# Side-chain requirements of a nanobody against a PadR-family regulator

The site on this target, a transcription regulator PadR N-terminal domain-containing protein, poses a mixed chemical problem. Its helices present aliphatic side chains beside arginine and lysine, and a proline-rich tail follows them. A binder has to cover the nonpolar surface while leaving nearby charges and backbone groups paired or solvated.

Target sequence: MRVTLGVAVVLRIFLDDVAQPRYGYELMQRTGFASGKLYPILARLEASGWLEGEFEAGDPATLGRPQRRWYRLTDHGVASARHELARLHAQLSPSPAPLRPQVGPA

Starting nanobody: EVQLVESGGGLVQPGGSLRLSCAASGFTISGNRIGWFRQAPGQEREFVAWIITILGFIYYSDSAKGRFTISRDNAKNTVYLQMNSLKPEDTGVYFCAKEADGDFSPNGFDSWGQGTQVTVSS

The predicted pose of the binder on its target:
């Protein structure tokens, strides 16, 4: 699967806590992506076997709203995401001397 | 509407420091690659630094390494450039820019601020 910047941003959020299932609405808030950008990314990740998704239990009438679809990285998805983020970082930082990788949020 | 507004420029003596701010609106900085560039009179616009904060990726030009530090404040949706040990060669207009989606090339920045002047002179 091709990992663009948008795909990498989504994968990072899942990697922050791999056990935490996430809904598309949360991902839109955290990325700032509109649904037309986010959901194609989620669909490609699911089709590639990196994410799994499932609708929440209950019907819309009982819930009082449409069912939500949650997503979670598969074991293959975790390994693949870590590999691709490392590869992308090396690609974006071409240097004969190693850069310090330990710059966190300010 | 995507907007980027730089501030914090000014006149400073060699060896001095400045902190530039890039206030963003119309998008969330954390999901985007934000870069600082500079342009001296009669010269091409030059890369200084970029950050993709949600990925933890930061990269500096050779001229910026060790003297400049890029950072951000999520609550203010703002990216900063702390410039220390300033030299006359650092004089120029400093711009911040947002990269277009899915493009990792240096020429992939499509949204630019108006710039803030930095002058390093005795």
């Amino acid at each position: 699967m091709r990992v663009t910047l948008g795909v990498a941003v989504v994968l990072r959020i899942f990697l922050d806590d791999v056990a935490q299932p996430r809904y598309g609405y949360e991902l839109m808030q955290r990325t700032g992506f509109a649904s037309g950008k986010l959901y194609p990314i989620l669909a490609r990740l699911e089709a590639s076997g990196w994410l799994e998704g499932e609708f929440e239990a209950g019907d819309p009438a009982t819930l009082g709203r449409p069912q939500r679809r949650w997503y979670r990285l598969t074991d293959h998805g975790v390994a693949s995401a870590r590999h691709e983020l490392a590869r992308l970082h090396a690609q974006l930082s071409p240097s004969p001397a190693p850069l310090r990788p330990q710059v966190g949020p300010a | 509407e995507v907007q980027l507004v730089e501030s914090g420029g000014g006149l400073v003596q060699p060896g001095g420091s400045l902190r530039l701010s890039c206030a963003a609106s119309g998008f969330t900085i954390s999901g985007n690659r934000i870069g600082w560039f500079r342009q001296a009179p009669g010269q091409e616009r030059e890369f200084v630094a970029w950050i993709i904060t949600i990925l933890g990726f930061i990269y500096y030009s050779d001229s910026a390494k060790g003297r400049f530090t890029i950072s951000r404040d999520n609550a203010k949706n703002t990216v900063y450039l702390q410039m220390n040990s300033l030299k006359p060669e650092d004089t120029g207009v400093y711009f911040c820019a947002k990269e277009a989606d899915g493009d990792f090339s240096p020429n992939g920045f499509d949204s630019w601020g108006q710039g803030t002047q930095v002058t390093v002179s005795s």

All structures and binding effects are computed rather than measured. Numbering is sequential along each chain, with no antibody scheme, and residues belong to the binder unless marked as the target's. Each variant is compared with its parent, the best design so far.

Initially, CDR2 supplies most contacts: I54 and L55 cover target A8, V9, R12 and I13, while W50, F57 and Y59 lie along target L88, H89, L92 and S93. In CDR3, F104 spans target T4, L5, L88 and L92.

## W50Q+L55Y+F104Y

Were the binder to take on W50Q+L55Y+F104Y, the predicted result would be a large loss of binding. No reliable pose emerges. All three mutations add polar groups against largely nonpolar surface, a plausible but unseparated set of costs.

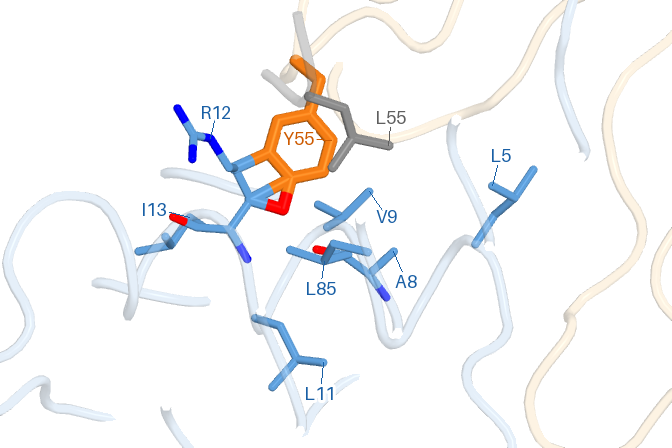
L55Y near target A8, V9 and R12, with the old side chain gray, the new one orange and target residues blue. Here and below, any dashes link polar atoms that lie close in one sampled model; the description keeps to bonds found in a majority of the models.

## T53I+E99D+F104L

Relative to the parent, T53I+E99D+F104L seems to favor complex formation in the model. L104 keeps target L5, L88 and L92 but releases target T4, and a shifted pose brings I54 against target R12. Positions 53 and 99 make little contact before or after. The smaller leucine may let the binder settle differently, though its effect is not isolated. All three mutations are carried forward.

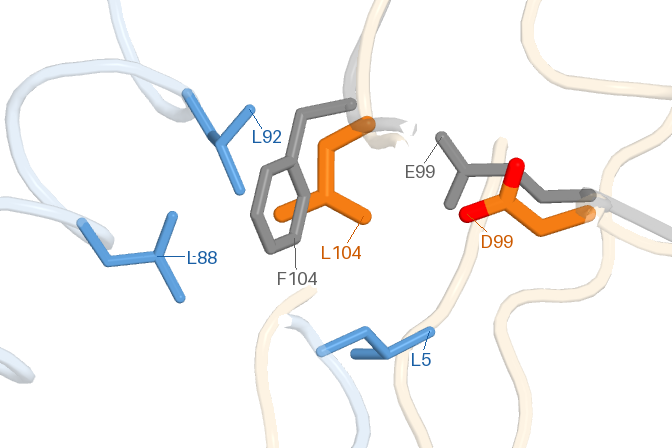
F104L and E99D near target L5, L88 and L92, with the old binder laid onto the new pose.

## A100S+G102K+D103S

Carrying A100S+G102K+D103S, the nanobody is predicted to bind more strongly than the parent. None of the new side chains holds a steady contact, so the benefit may be indirect. As the pose adjusts, L104 trades target L92 for target T4 and gains a backbone hydrogen bond to target Q91. This variant becomes the parent.

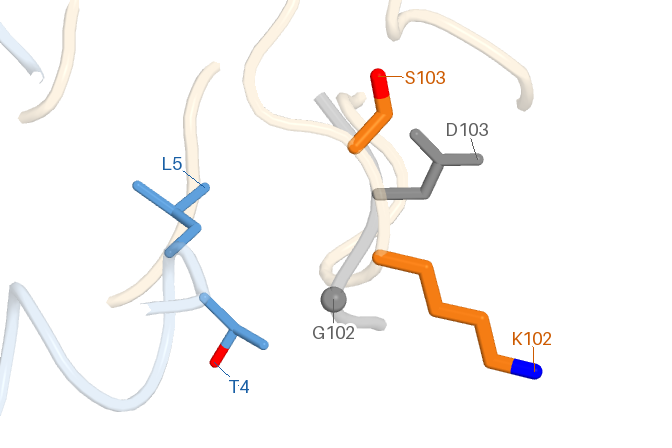
G102K and D103S near target T4 and L5.

## D101N

With D101N, the expected result is a loss of binding. D101 forms a salt bridge with target K37, whereas N101 has no lasting contact. Because the two side chains are similar in size, the negative charge appears to be what matters.

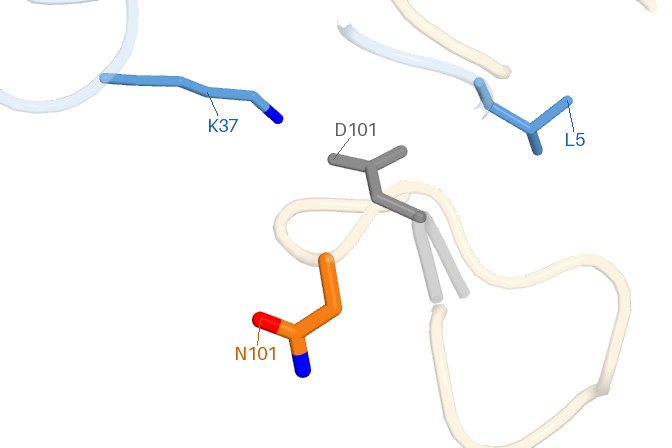
D101N near target L5 and K37.

## G31D+R33G+S105G

Against the parent, G31D+R33G+S105G is predicted to disfavor complex formation strongly. These positions go from marginal contact to none that persists. The binder shifts, gaining contacts through F47 and F57 but separating W50 from target L92 and I52 from target L5. The new glycines may loosen the loops that support this packing.

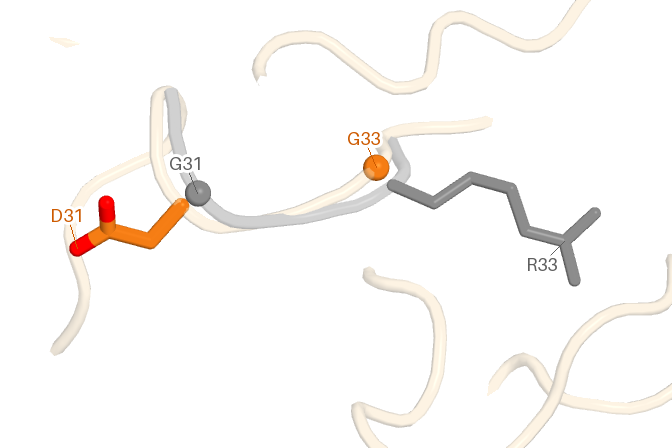
G31D and R33G, with the old binder laid onto the new pose.

## I54W

Bearing I54W, the nanobody is probably a weaker binder, according to the model. I54 nestles among target V9, R12, I13 and T31, of which tryptophan retains only V9. The pose moves, again breaking the W50 and I52 contacts with target leucines. The indole seems a poor fit for this niche.

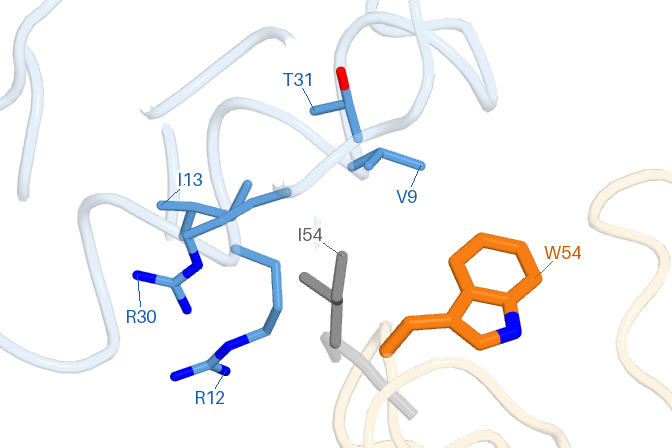
I54W near target V9, R12, I13 and T31.

## G31N+F57Y+Y59L

Were the binder to adopt G31N+F57Y+Y59L, predicted binding would be about unchanged. N31 gains packing with target V9 and F33 and a hydrogen bond to the target T31 backbone, while Y57 adds one to the target L85 backbone. L59, lacking a hydroxyl, forfeits the bond to the target S93 backbone. Gains and losses may cancel, and the parent is retained.

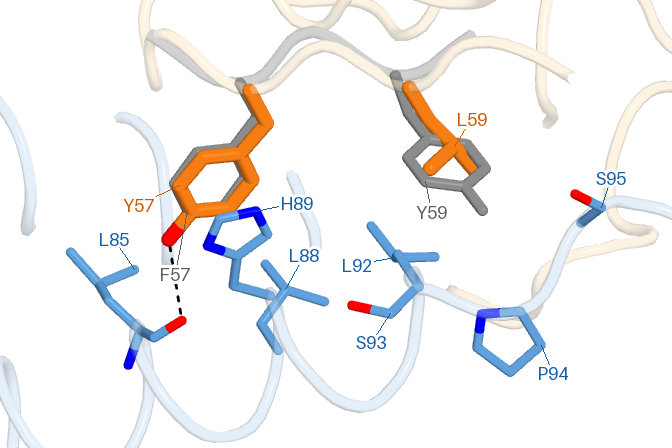
Y59L and F57Y near target L85, H89, S93 and S95.

## L104K

Relative to the parent, L104K sharply disfavors the modelled complex. Leucine rests against target T4, L5 and L88, whereas the lysine variant cannot be placed with confidence. The likely cost is burying a charge on a nonpolar patch.

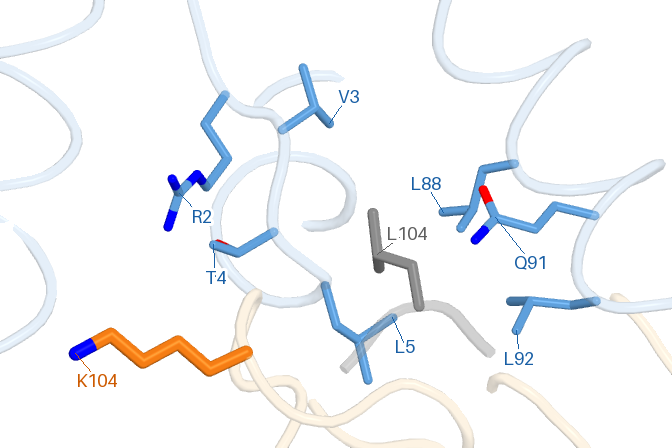
L104K near target T4, L5, L88 and Q91, with the variant laid onto the parent's pose.

## G56D+L104F+D110F

Carrying G56D+L104F+D110F, the binder is expected to be much weaker. F104 reaches target L5, L88 and L92 but loses target T4 and the hydrogen bond to target Q91. In the shifted pose, I54 also leaves target R12. Positions 56 and 110 stay off the interface, although they could contribute indirectly.

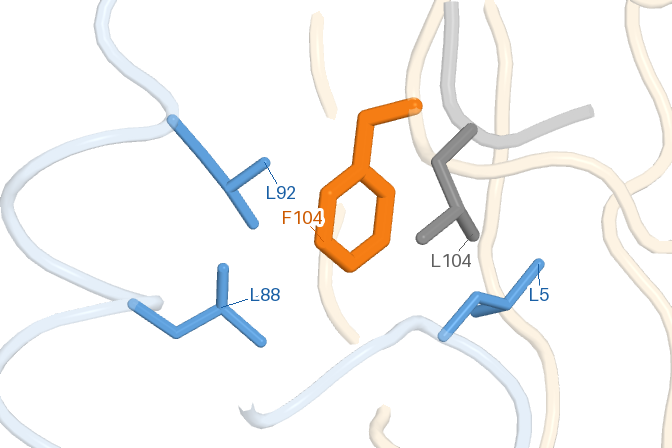
L104F near target L5, L88 and L92, with the old binder laid onto the new pose.

## W50V+L55N+S105Y

Introducing W50V+L55N+S105Y would bring a large predicted loss of binding. The parent's W50 covers target L92, and L55 covers target A8, V9 and R12. Shrinking one and making the other polar plausibly erodes this packing, but there is no dependable pose to confirm it.

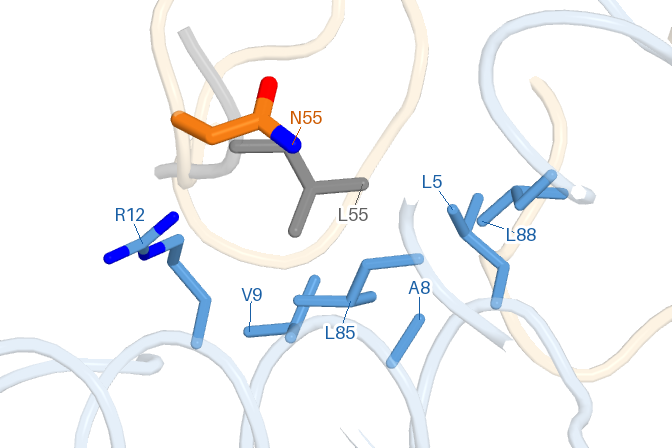
L55N near target A8, V9 and R12, with the variant laid onto the parent's pose.

## L55M

Compared with the parent, L55M seems to disfavor the computed complex. Methionine keeps target A8 and R12 but exchanges target V9 for target L85. Both side chains are hydrophobic, which suggests that leucine's branched shape suits this helix face better.

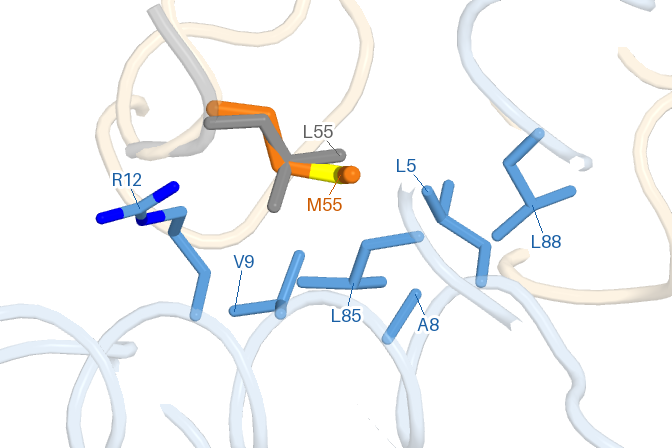
L55M near target A8, V9, R12 and L85.

## R33V+K102G+L104F

With R33V+K102G+L104F, the nanobody is predicted to be a far weaker binder. Its placement becomes uncertain, so no new contacts explain the result. Of the replaced residues, only L104 engages the target substantially, but the others may influence loop shape.

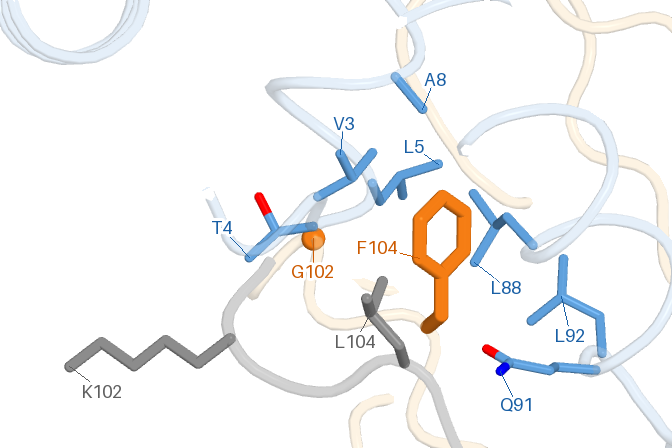
L104F and K102G near target T4, L5, L88 and Q91.

## I54A+Y59N+N107F

Were the binder to acquire I54A+Y59N+N107F, modelled binding would fall steeply. A54 reaches only target V9, and N59 meets target P94 instead of bonding to target S93. Position 107 moves from target P96 to target R100 and Q102 as the pose changes. Alanine probably underfills the isoleucine niche, though its share of the loss is unknown.

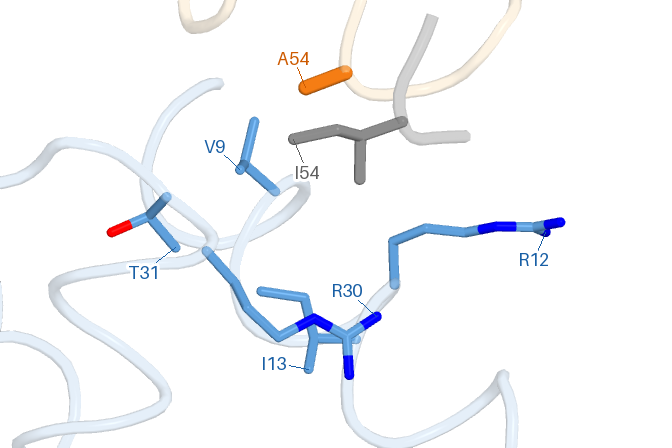
I54A near target V9, R12, I13 and T31.

## S30R+L104F+N107D

Relative to the parent, S30R+L104F+N107D is computed to disfavor complex formation. F104 loses target T4 and the bond to target Q91, D107 leaves target P96, and position 30 remains peripheral. Phenylalanine at 104 again accompanies a setback, which implicates it without isolating it.

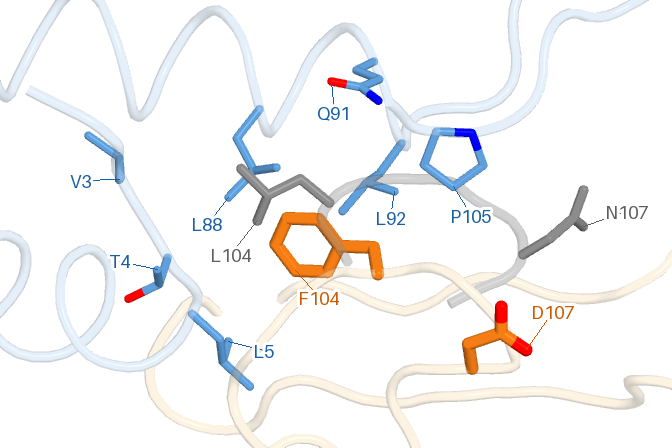
L104F and N107D, shown with target T4, L5, L88 and Q91.

## R33W+L55V+Y59N

Carrying R33W+L55V+Y59N, the nanobody is expected to bind far more weakly. No convincing complex is found. The shorter V55 and N59 may fall short of target A8, V9 and R12 and the target S93 backbone, respectively, while W33 adds bulk at the rim.

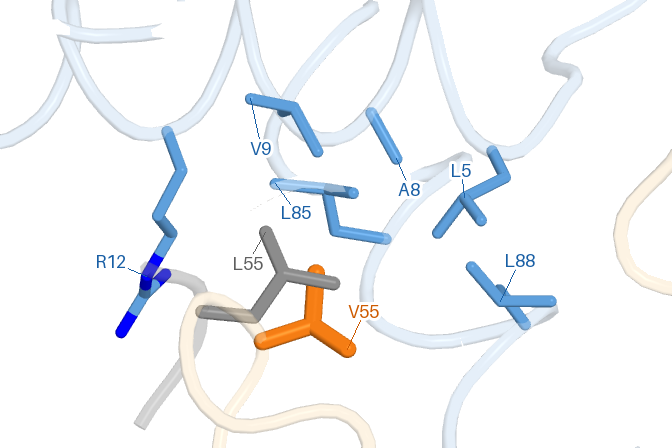
L55V near target A8, V9 and R12, with the variant laid onto the parent's pose.

## Y59H

Were the binder to take on Y59H, the predicted result would be improved binding. Histidine preserves the hydrogen bond to the target S93 backbone and replaces packing against target S95 with a second hydrogen bond. W50 also gains target P96. The compact ring, with two polar nitrogens, appears well matched to these serines. Y59H is carried forward.

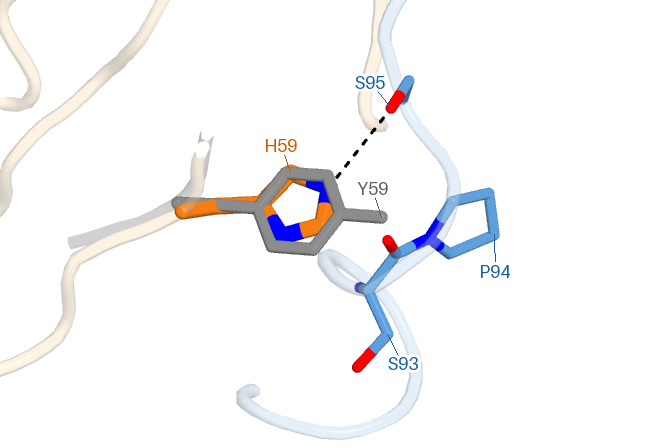
Y59H near target S93, P94 and S95.

## S30E+I54F+P106I

Against this parent, S30E+I54F+P106I strongly disfavors the modelled complex. E30 loses serine's hydrogen bond to the target R30 backbone, F54 trades target R12 and T31 for target R30, and I106 leaves target P94. The binder shifts, shedding framework contacts with target P96, P98 and L99. A ring at 54 may again fit poorly, but any of the three mutations could contribute.

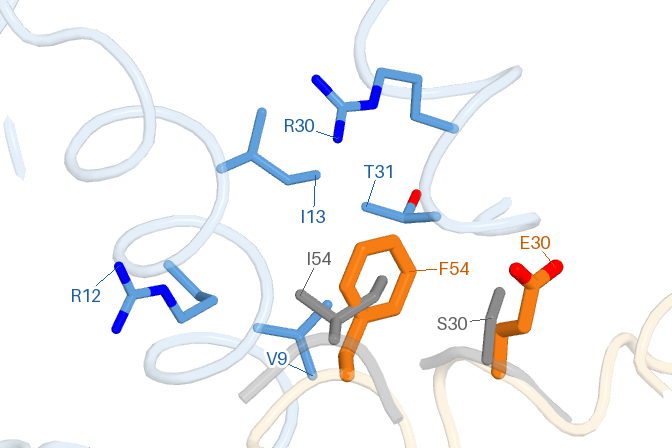
I54F and S30E near target V9, I13, R30 and T31.

## W50H+F57L+N107F

Bearing W50H+F57L+N107F, the binder is predicted to be much weaker than the parent. W50 covers target L92 and P96, whereas H50 merely grazes the former. L57 retains target H89, but F107 cannot reproduce asparagine's hydrogen bond to the target A97 backbone. New hydrogen bonds from G31 and D101 apparently fail to offset a looser hold on the tail.

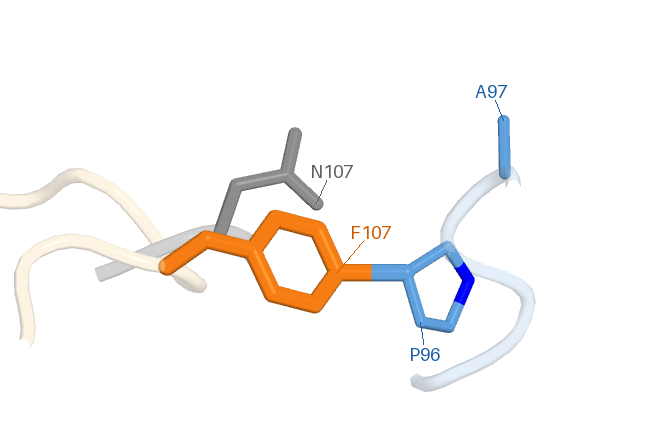
N107F near target P96 and A97.

## The final design and what the target wants

The best design carries T53I+Y59H+E99D+A100S+G102K+D103S+F104L. It is predicted to bind far better than the starting nanobody, with a confidently modelled interface.

Final sequence: EVQLVESGGGLVQPGGSLRLSCAASGFTISGNRIGWFRQAPGQEREFVAWIIIILGFIHYSDSAKGRFTISRDNAKNTVYLQMNSLKPEDTGVYFCAKDSDKSLSPNGFDSWGQGTQVTVSS

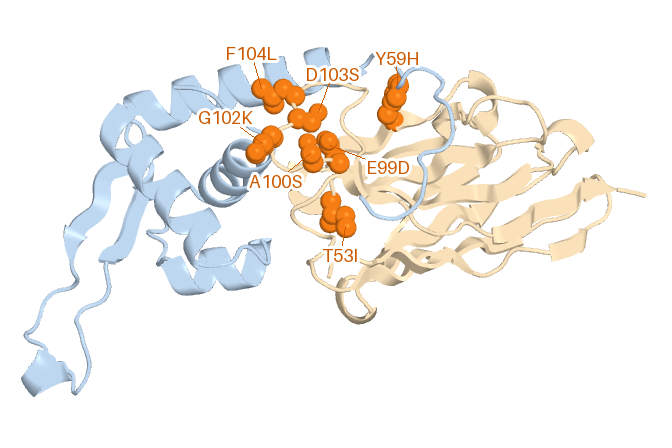
The final complex, with the target pale blue, the binder pale orange and side chains that differ from the start as orange spheres.

The predictions favor medium-sized, branched aliphatic side chains on the helical surface: I54 and L55 around target V9 and R12, and L104 against target V3, T4 and L88. They also favor a carboxylate at 101 for target K37, and histidine at 59 for target S93 and S95. Single mutations support each of these five choices over the alternative tested.

Less directly, they favor a large aromatic at 50, bridging target L92 and P96, and an extended hold on the tail. There, F37, F47 and F109 surround target P96, while N107 and the R45 backbone form hydrogen bonds to the target's main chain.

The predictions argue against charge at 104, a neutral amide at 101, and tryptophan at 54 or methionine at 55. Combined mutations further caution against aromatics at 104, alanine or phenylalanine at 54, and smaller residues at 50.